Student: What is the starting design, and how does it sit? The target is a 2Fe-2S ferredoxin from Alphaproteobacteria, and the binder is a nanobody.

Target sequence: MIHLRPHHLLCLLTYVGKGYSPDFVQNYDRIAGRMSEGEEIEIVDGPDDICAPLLTEDGAHCHGDSVGARDALAARDAGAWLGLEITVGVRLTLNATRLSQLRAGFASGHVRIACQGCDWADLCTDVAQGGFAGVRLTGAL

Starting nanobody: DVQLQASGGGSVQAGGSLRLSCVASQNIDDFIYMGWYRQVPGSQRERVALIANELIRYAGSVEGRFTISRDNAKNSIYLQMNNLKPEDSAVYYCRAFLRSSYWGQGTQVTVSS

Computed backbone of the complex, before any changes:
């Protein structure tokens, strides 16, 4: 079971192997691989499995107030786009169909309100505009 | 703390070329991405070019005329600007993102017709 906060559903769409540290990237690659093999996700409201390497560093920011607002926007937008309820405790799988739908909504801007003011946003936009070349998350069949 | 120093701006006639440089205070492989932005007074900063390993993207208005590159040994990125137009006149800033965004102080580019 992968524990994932809602706005990381969006971040994973454009993940190309860049991150805050080598340990963060190694963990992110592992999670992306498990999701690509069809492992189920449980939605959480706190630091998640992607954040785990940051929880041991000075100045860990996975508990910031603005992160909760991004989660709420991501859950609303992804939920509406997929026709699913995305709330804490919900379990889902990102199969190839759902992943393709989310990427289409991301590229069009319909599921990206949570990305406003995020320093990652320019990279994520460029990955999406490049057709998601080099992304590490693939869909299970 | 990361420091970025941008240089290479100046005045040129339309059709001319300039090469901007941005030197970082640390290894540029550490950054998630780096890029060049530009700003005219009264407007928001506009992304011009972005580089993240093999991913390179340009604003549509400069594609084919501008080239971003990096030199890891010098902790530097560059923007080669060819066939400059008056609308390219702006202050150019370099950006690096890791845990926060870091900005250079900017270098003025002025293109006269």
């Amino acid at each position: 079971m992968i524990h994932l906060r809602p706005h990381h559903l969006l971040c994973l769409l454009t993940y190309v192997g860049k991150g805050y540290s080598p340990d963060f990237v190694q963990n992110y690659d592992r999670i992306a691989g498990r999701m690509s093999e069809g492992e189920e996700i449980e939605i959480v409201d706190g630091p998640d499995d992607i954040c785990a390497p940051l929880l041991t560093e000075d100045g860990a920011h996975c508990h910031g107030d603005s992160v909760g607002a991004r989660d709420a926007l991501a859950a609303r937008d992804a939920g509406a786009w997929l026709g699913l309820e995305i709330t804490v405790g919900v379990r889902l799988t990102l199969n190839a169909t759902r992943l393709s739908q989310l990427r289409a909504g991301f590229a069009s801007g319909h599921v990206r309100i949570a990305c406003q003011g995020c320093d990652w946003a320019d990279l994520c936009t460029d990955v999406a505009q490049g057709g998601f070349a080099g992304v590490r998350l693939t869909g299970a069949l | 703390d990361v420091q970025l120093q941008a240089s290479g701006g100046g005045s040129v006639q339309a059709g001319g070329s300039l090469r901007l440089s941005c030197v970082a205070s640390q290894n540029i492989d550490d950054f998630i991405y780096m890029g060049w932005y530009r700003q005219v007074p009264g407007s928001q900063r506009e992304r011009v070019a972005l580089i993240a390993n093999e991913l390179i993207r340009y604003a549509g208005s400069v594609e084919g005329r501008f080239t971003i590159s990096r030199d890891n040994a010098k902790n530097s990125i560059y923007l080669q600007m060819n066939n400059l137009k008056p609308e390219d006149s702006a202050v150019y800033y370099c950006r690096a993102f890791l845990r926060s965004s870091y900005w250079g102080q900017g270098t003025q580019v002025t293109v006269s017709s």

Tutor: All structures and effects on binding here are computed, not measured. Numbering is sequential along each chain, not by an antibody scheme.

The nanobody covers an acidic stretch of the target. Its Arg47 forms salt bridges with target Asp122 and Asp126, and its Arg95 with Asp119 and Asp122. Binder Ile32, Phe97 and Leu98 lie against a patch formed by target Gly19, Tyr20 and Trp120, while binder Phe31 and Asn53 hydrogen-bond to target Lys18. Each round is compared with the baseline, the best design so far.

Student: What does R99F do in CDR3?

Tutor: It is strongly disfavored by the calculation. Binder Arg99 rests on target Tyr20 and forms a salt bridge with Glu57, whereas the variant has no reliable pose. Phenylalanine cannot pair with a carboxylate, which may matter in this baseline.

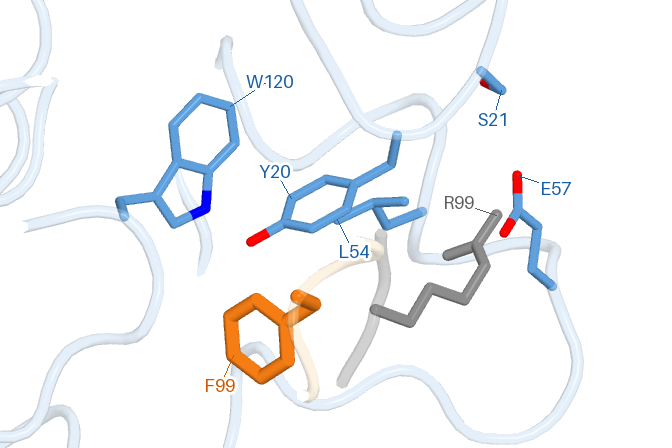
R99F overlaid on the baseline pose near target Tyr20 and Glu57, with the old side chain gray, the new one orange and target residues blue. Dashes in these pictures mark polar contacts in a single prediction; a bond that most other predictions lack is treated as absent in the text.

Student: And R57F, in CDR2?

Tutor: Predicted binding is improved, and this becomes the baseline. Binder Arg57 lies against target Asp126 and Gln129; Phe57 keeps Asp126 and trades Gln129 for Val127. The ring plausibly suits that nonpolar side chain. Elsewhere, binder Asp29 gains a backbone hydrogen bond to target Lys18, and framework residues Tyr37 and Arg47 settle against target Asp122 and Asp126, respectively.

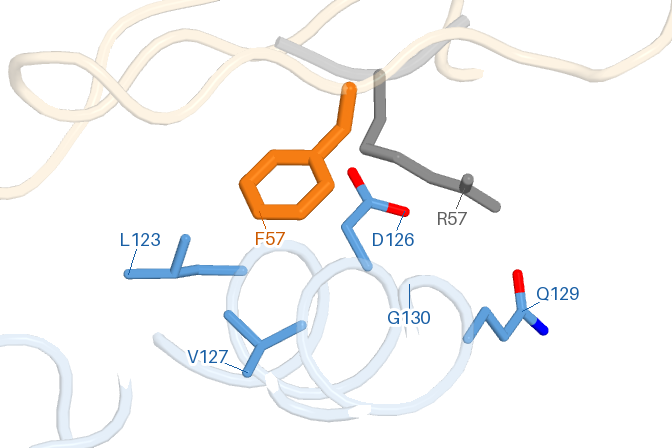
R57F beside target Asp126, Val127 and Gln129.

Student: What about L55T, in the same loop?

Tutor: It scores far below the baseline. Binder Leu55 touches target Val16, and with threonine the complex cannot be placed with confidence. A shorter, more polar side chain probably serves that hydrophobic contact poorly.

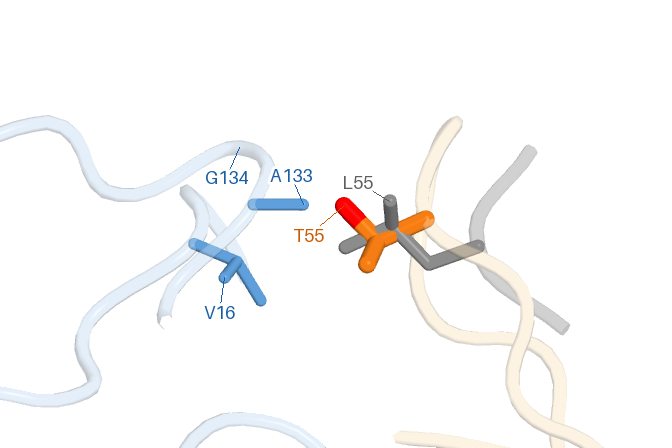
L55T near target Val16 and Ala133.

Student: How does I32Q+F97Y fare, changing CDR1 and CDR3 together?

Tutor: The pair is predicted to be very damaging. Binder Ile32 covers target Gly19, Tyr20 and Trp120, and Phe97 meets Asp119 and Trp120. No dependable pose emerges for the variant. Both mutations add polar groups around the target tryptophan, which may be costly, but their effects cannot be separated.

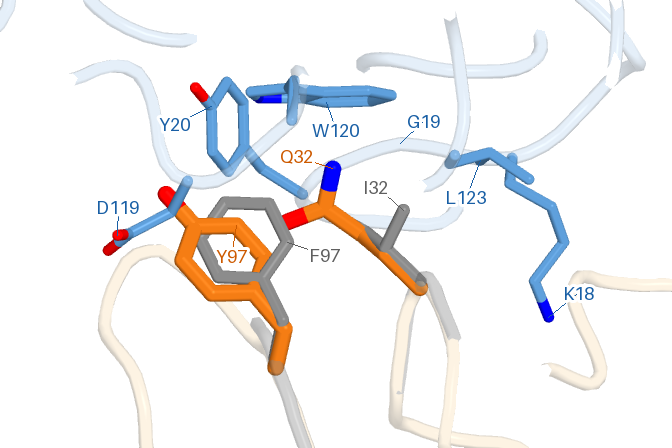
I32Q+F97Y overlaid on the baseline pose near target Tyr20, Asp119 and Trp120.

Student: And F57L+R95Y?

Tutor: Predicted binding is sharply reduced, with the pose left uncertain. The binder gives up both the ring lying on target Asp126 and Val127 and the CDR3 charge that pairs with Asp119 and Asp122. Either loss could be responsible.

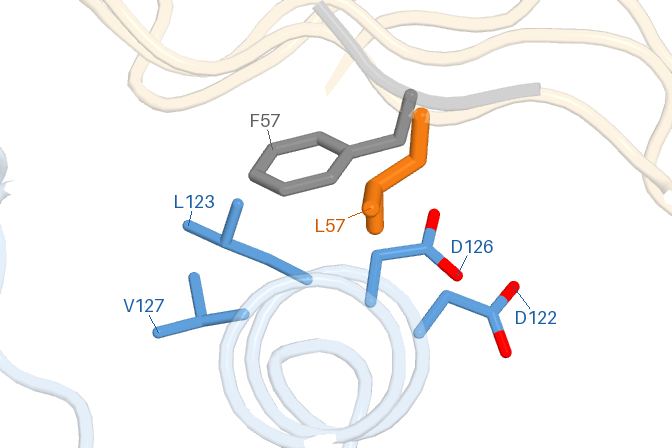
F57L overlaid on the baseline pose near target Asp126 and Val127.

Student: What happens with R99L?

Tutor: The calculation strongly disfavors it and finds no convincing pose. Like phenylalanine, leucine is nonpolar and cannot reproduce binder Arg99's salt bridge with target Glu57, whatever it might offer Tyr20.

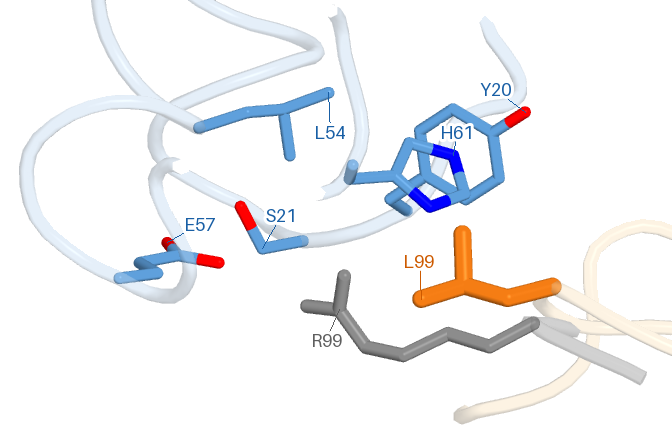
R99L overlaid on the baseline pose near target Tyr20 and Glu57.

Student: What of D29Q+R95P?

Tutor: This variant scores far below the baseline, and its placement is unreliable. Binder Asp29 bonds to target Lys18 through the backbone, which glutamine could in principle also do. Proline removes binder Arg95's salt bridges with target Asp119 and Asp122 and could distort the base of CDR3. That makes it the likelier cause, though neither mutation is isolated.

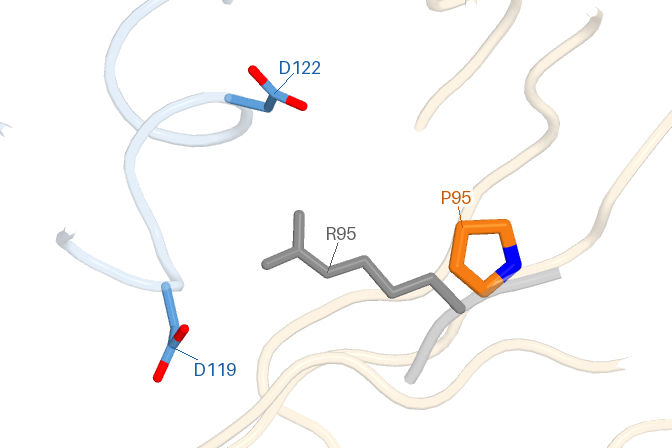
R95P near target Asp119 and Asp122.

Student: How about S101T, in CDR3?

Tutor: It is predicted to be advantageous and is carried forward. In this baseline, binder Ser101 only grazes target Asp119, while Thr101 hydrogen-bonds to it. Threonine keeps the hydroxyl, and its extra methyl group may help hold it toward the carboxylate.

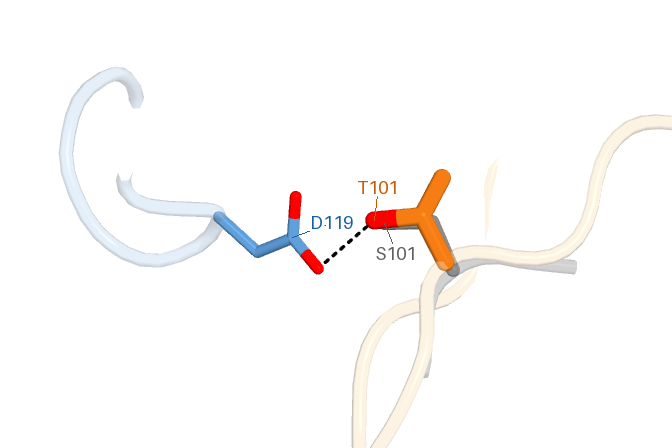
S101T beside target Asp119.

Student: What does R99F do now that Phe57 and Thr101 are present?

Tutor: It is again predicted to bind far more weakly. This time there is a pose to inspect: binder Phe99 lies against target Tyr20 and His61, but the salt bridge with Glu57 is gone. In this setting, the new aromatic contact apparently fails to make up for it.

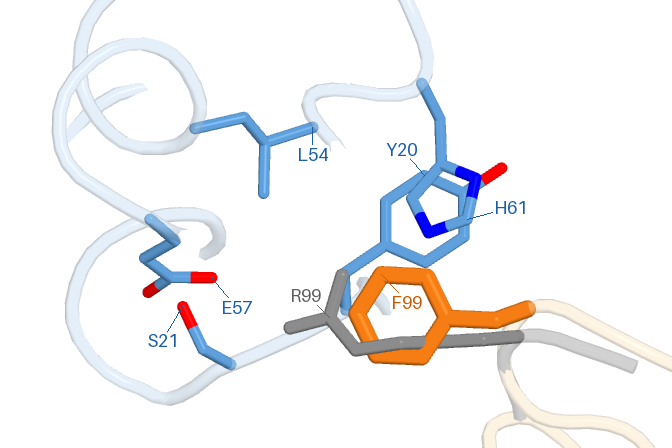
R99F among target Tyr20, Glu57 and His61.

Student: And L50I, in CDR2?

Tutor: Predicted binding is reduced. Binder Leu50 rests on target Asp122, and Ile50 touches both Asp122 and Leu123, so the contacts do not explain the drop. Branching closer to the backbone may fit this site less comfortably.

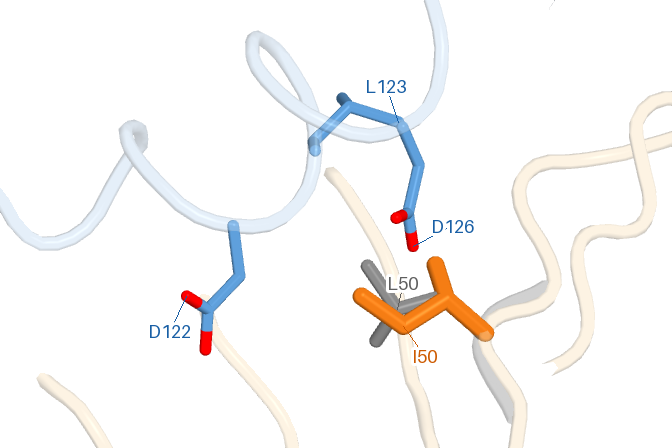
L50I near target Asp122 and Leu123.

Student: What comes of I28V, in CDR1?

Tutor: It scores above the baseline and takes its place. Neither isoleucine nor valine makes lasting contact with the target from this position. An indirect effect on the loop's shape is possible, but the contacts give no explanation.

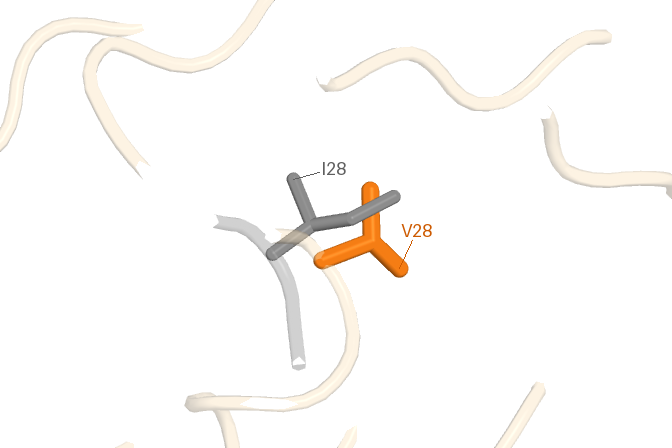
I28V, with no target residue close enough to be drawn.

Student: What about F97N?

Tutor: That mutation is predicted to be very damaging. Binder Phe97 lies against target Asp119 and Trp120. Asn97 makes a hydrogen bond to the Asp119 backbone instead, and binder Arg95 loses its salt bridge with that aspartate. The ring therefore seems both to cover the tryptophan and to support a neighboring charge pair.

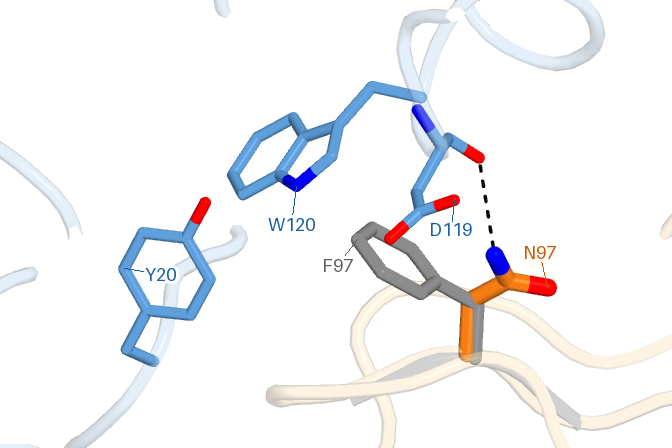
F97N near target Asp119 and Trp120.

Student: How does R95K+R99F compare?

Tutor: Predicted binding is essentially unchanged, so the baseline stays. Binder Lys95 keeps the salt bridge with target Asp122 but not Asp119, Phe99 touches target Tyr20 and His61, and binder Tyr33 gains contact with Asp122. In this baseline, which carries Val28, Arg99 rests on Tyr20 without the Glu57 salt bridge. Replacing it may therefore cost less, although the paired mutations leave that unproven.

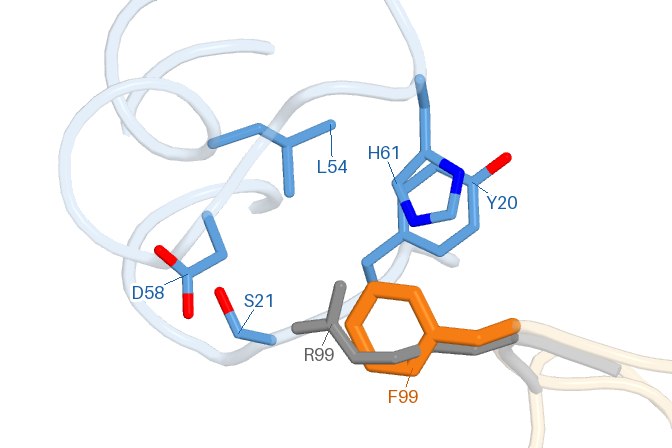
R99F near target Tyr20 and His61.

Student: And F57M?

Tutor: It is heavily disfavored by the calculation, and no trustworthy pose remains. Methionine is hydrophobic but flexible, so binder Phe57's contact with target Asp126 and Val127 seems to benefit from a flat, rigid ring.

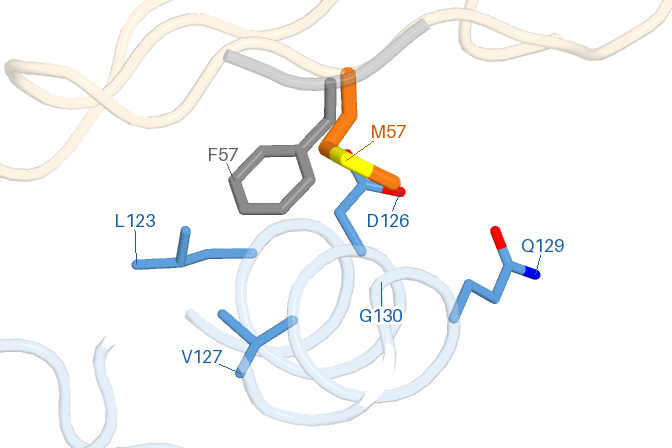
F57M near target Asp126 and Val127.

Student: What does R99F+S100R give?

Tutor: This pair is predicted to bind more tightly and becomes the baseline. Binder Phe99 adds target His61 to the Tyr20 contact. Arg100, like the serine it replaces, only brushes target Asp119. It might help by keeping a positive charge near an acidic surface, but it forms no salt bridge, and neither mutation can be credited alone.

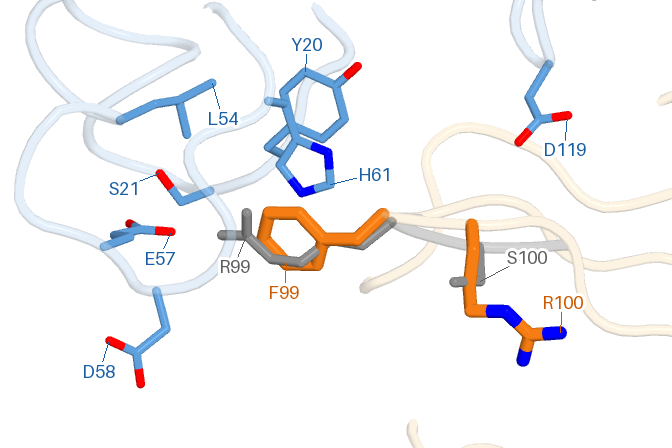
R99F+S100R near target Tyr20, His61 and Asp119.

Student: What about L50R?

Tutor: Predicted binding is greatly reduced. Binder Arg50 keeps the leucine's current contacts with target Asp122 and Leu123 and adds a salt bridge with Asp126. However, binder Arg47 loses both its packing and its salt bridge with Asp122. The two arginines probably crowd or repel each other, so the new charge pair displaces an established one.

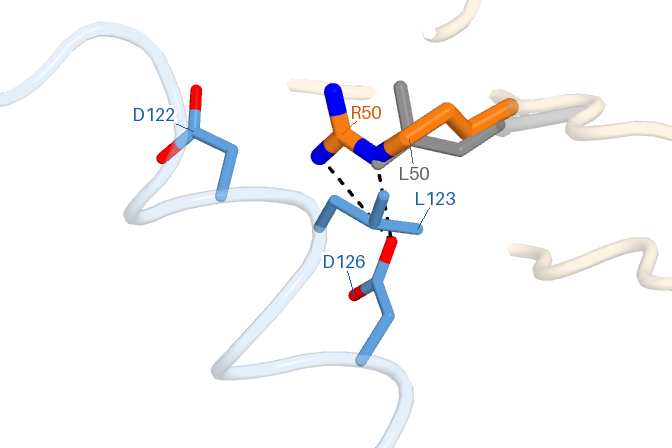
L50R near target Asp122, Leu123 and Asp126.

Student: And F99M?

Tutor: It is predicted to be tolerated, scoring about level with the baseline, which keeps Phe99. Binder Met99 holds on to target Tyr20 but loses His61, suggesting that the histidine contact is dispensable here.

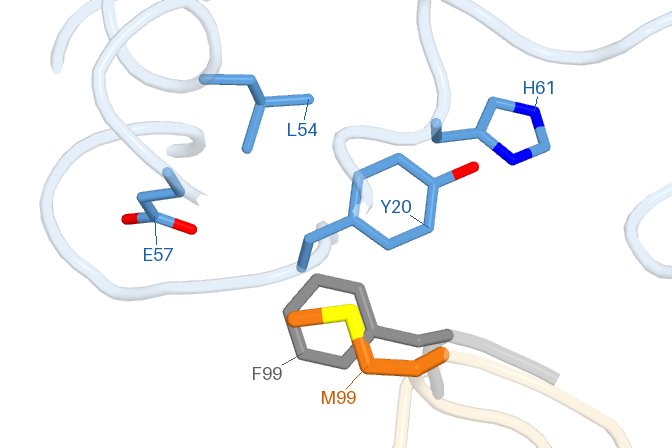
F99M near target Tyr20 and His61.

Student: How does R95H do?

Tutor: It scores below the baseline. Binder Arg95 pairs with target Asp119 and Asp122, whereas His95 makes no steady target contact. Histidine is shorter and mostly uncharged, which probably explains the loss, and a new contact between binder Thr101 and target Asp119 does not offset it.

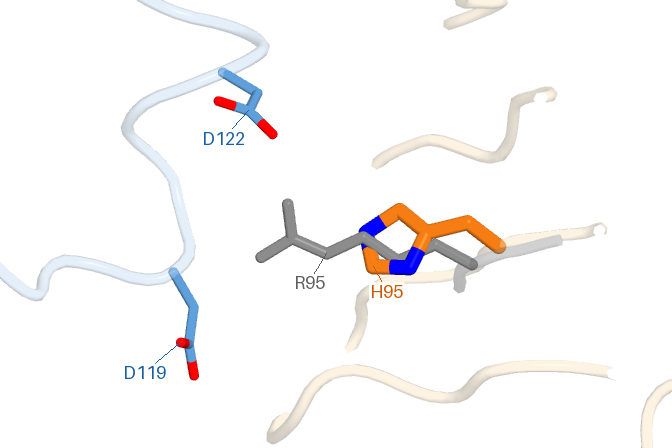
R95H near target Asp119 and Asp122.

Student: Which design comes out best overall?

Tutor: The one carrying I28V+R57F+R99F+S100R+S101T. It scores far above the start, and its interface is predicted with confidence.

Its sequence: DVQLQASGGGSVQAGGSLRLSCVASQNVDDFIYMGWYRQVPGSQRERVALIANELIFYAGSVEGRFTISRDNAKNSIYLQMNNLKPEDSAVYYCRAFLFRTYWGQGTQVTVSS

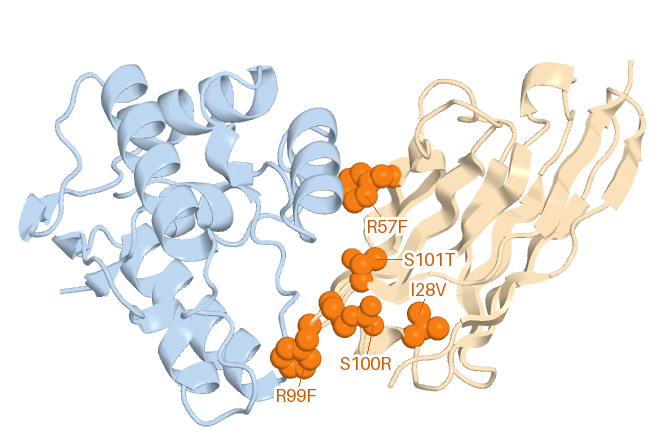
The whole final complex, with the target pale blue, the binder pale orange and side chains that differ from the start as orange spheres.

Student: So what does this target want from a binder?

Tutor: The predictions favor long, positively charged side chains facing target Asp119, Asp122 and Asp126, supplied by binder Arg47 and Arg95, with Thr101 adding a hydrogen bond to Asp119. Lysine at 95 is tolerated in the one combination tried.

Around those charges, they favor nonpolar packing: binder Phe57 on target Val127, Phe97 on Trp120, Leu55 on Val16 and Leu50 on Asp122 and Leu123. Binder Ile32 and Leu98 cover target Tyr20, and Asp29, Phe31 and Asn53 hydrogen-bond to Lys18, though none of these is tested alone. Binder position 99 depends on context. Arginine is favored while it pairs with target Glu57, but phenylalanine or methionine serves alongside Val28 and Arg100.

The calculations argue against small polar residues at binder positions 55 and 97, methionine in place of the ring at 57, losing the charge at 95, and isoleucine or arginine at 50. A new polar contact can cost more than it gains when it disturbs an existing salt bridge.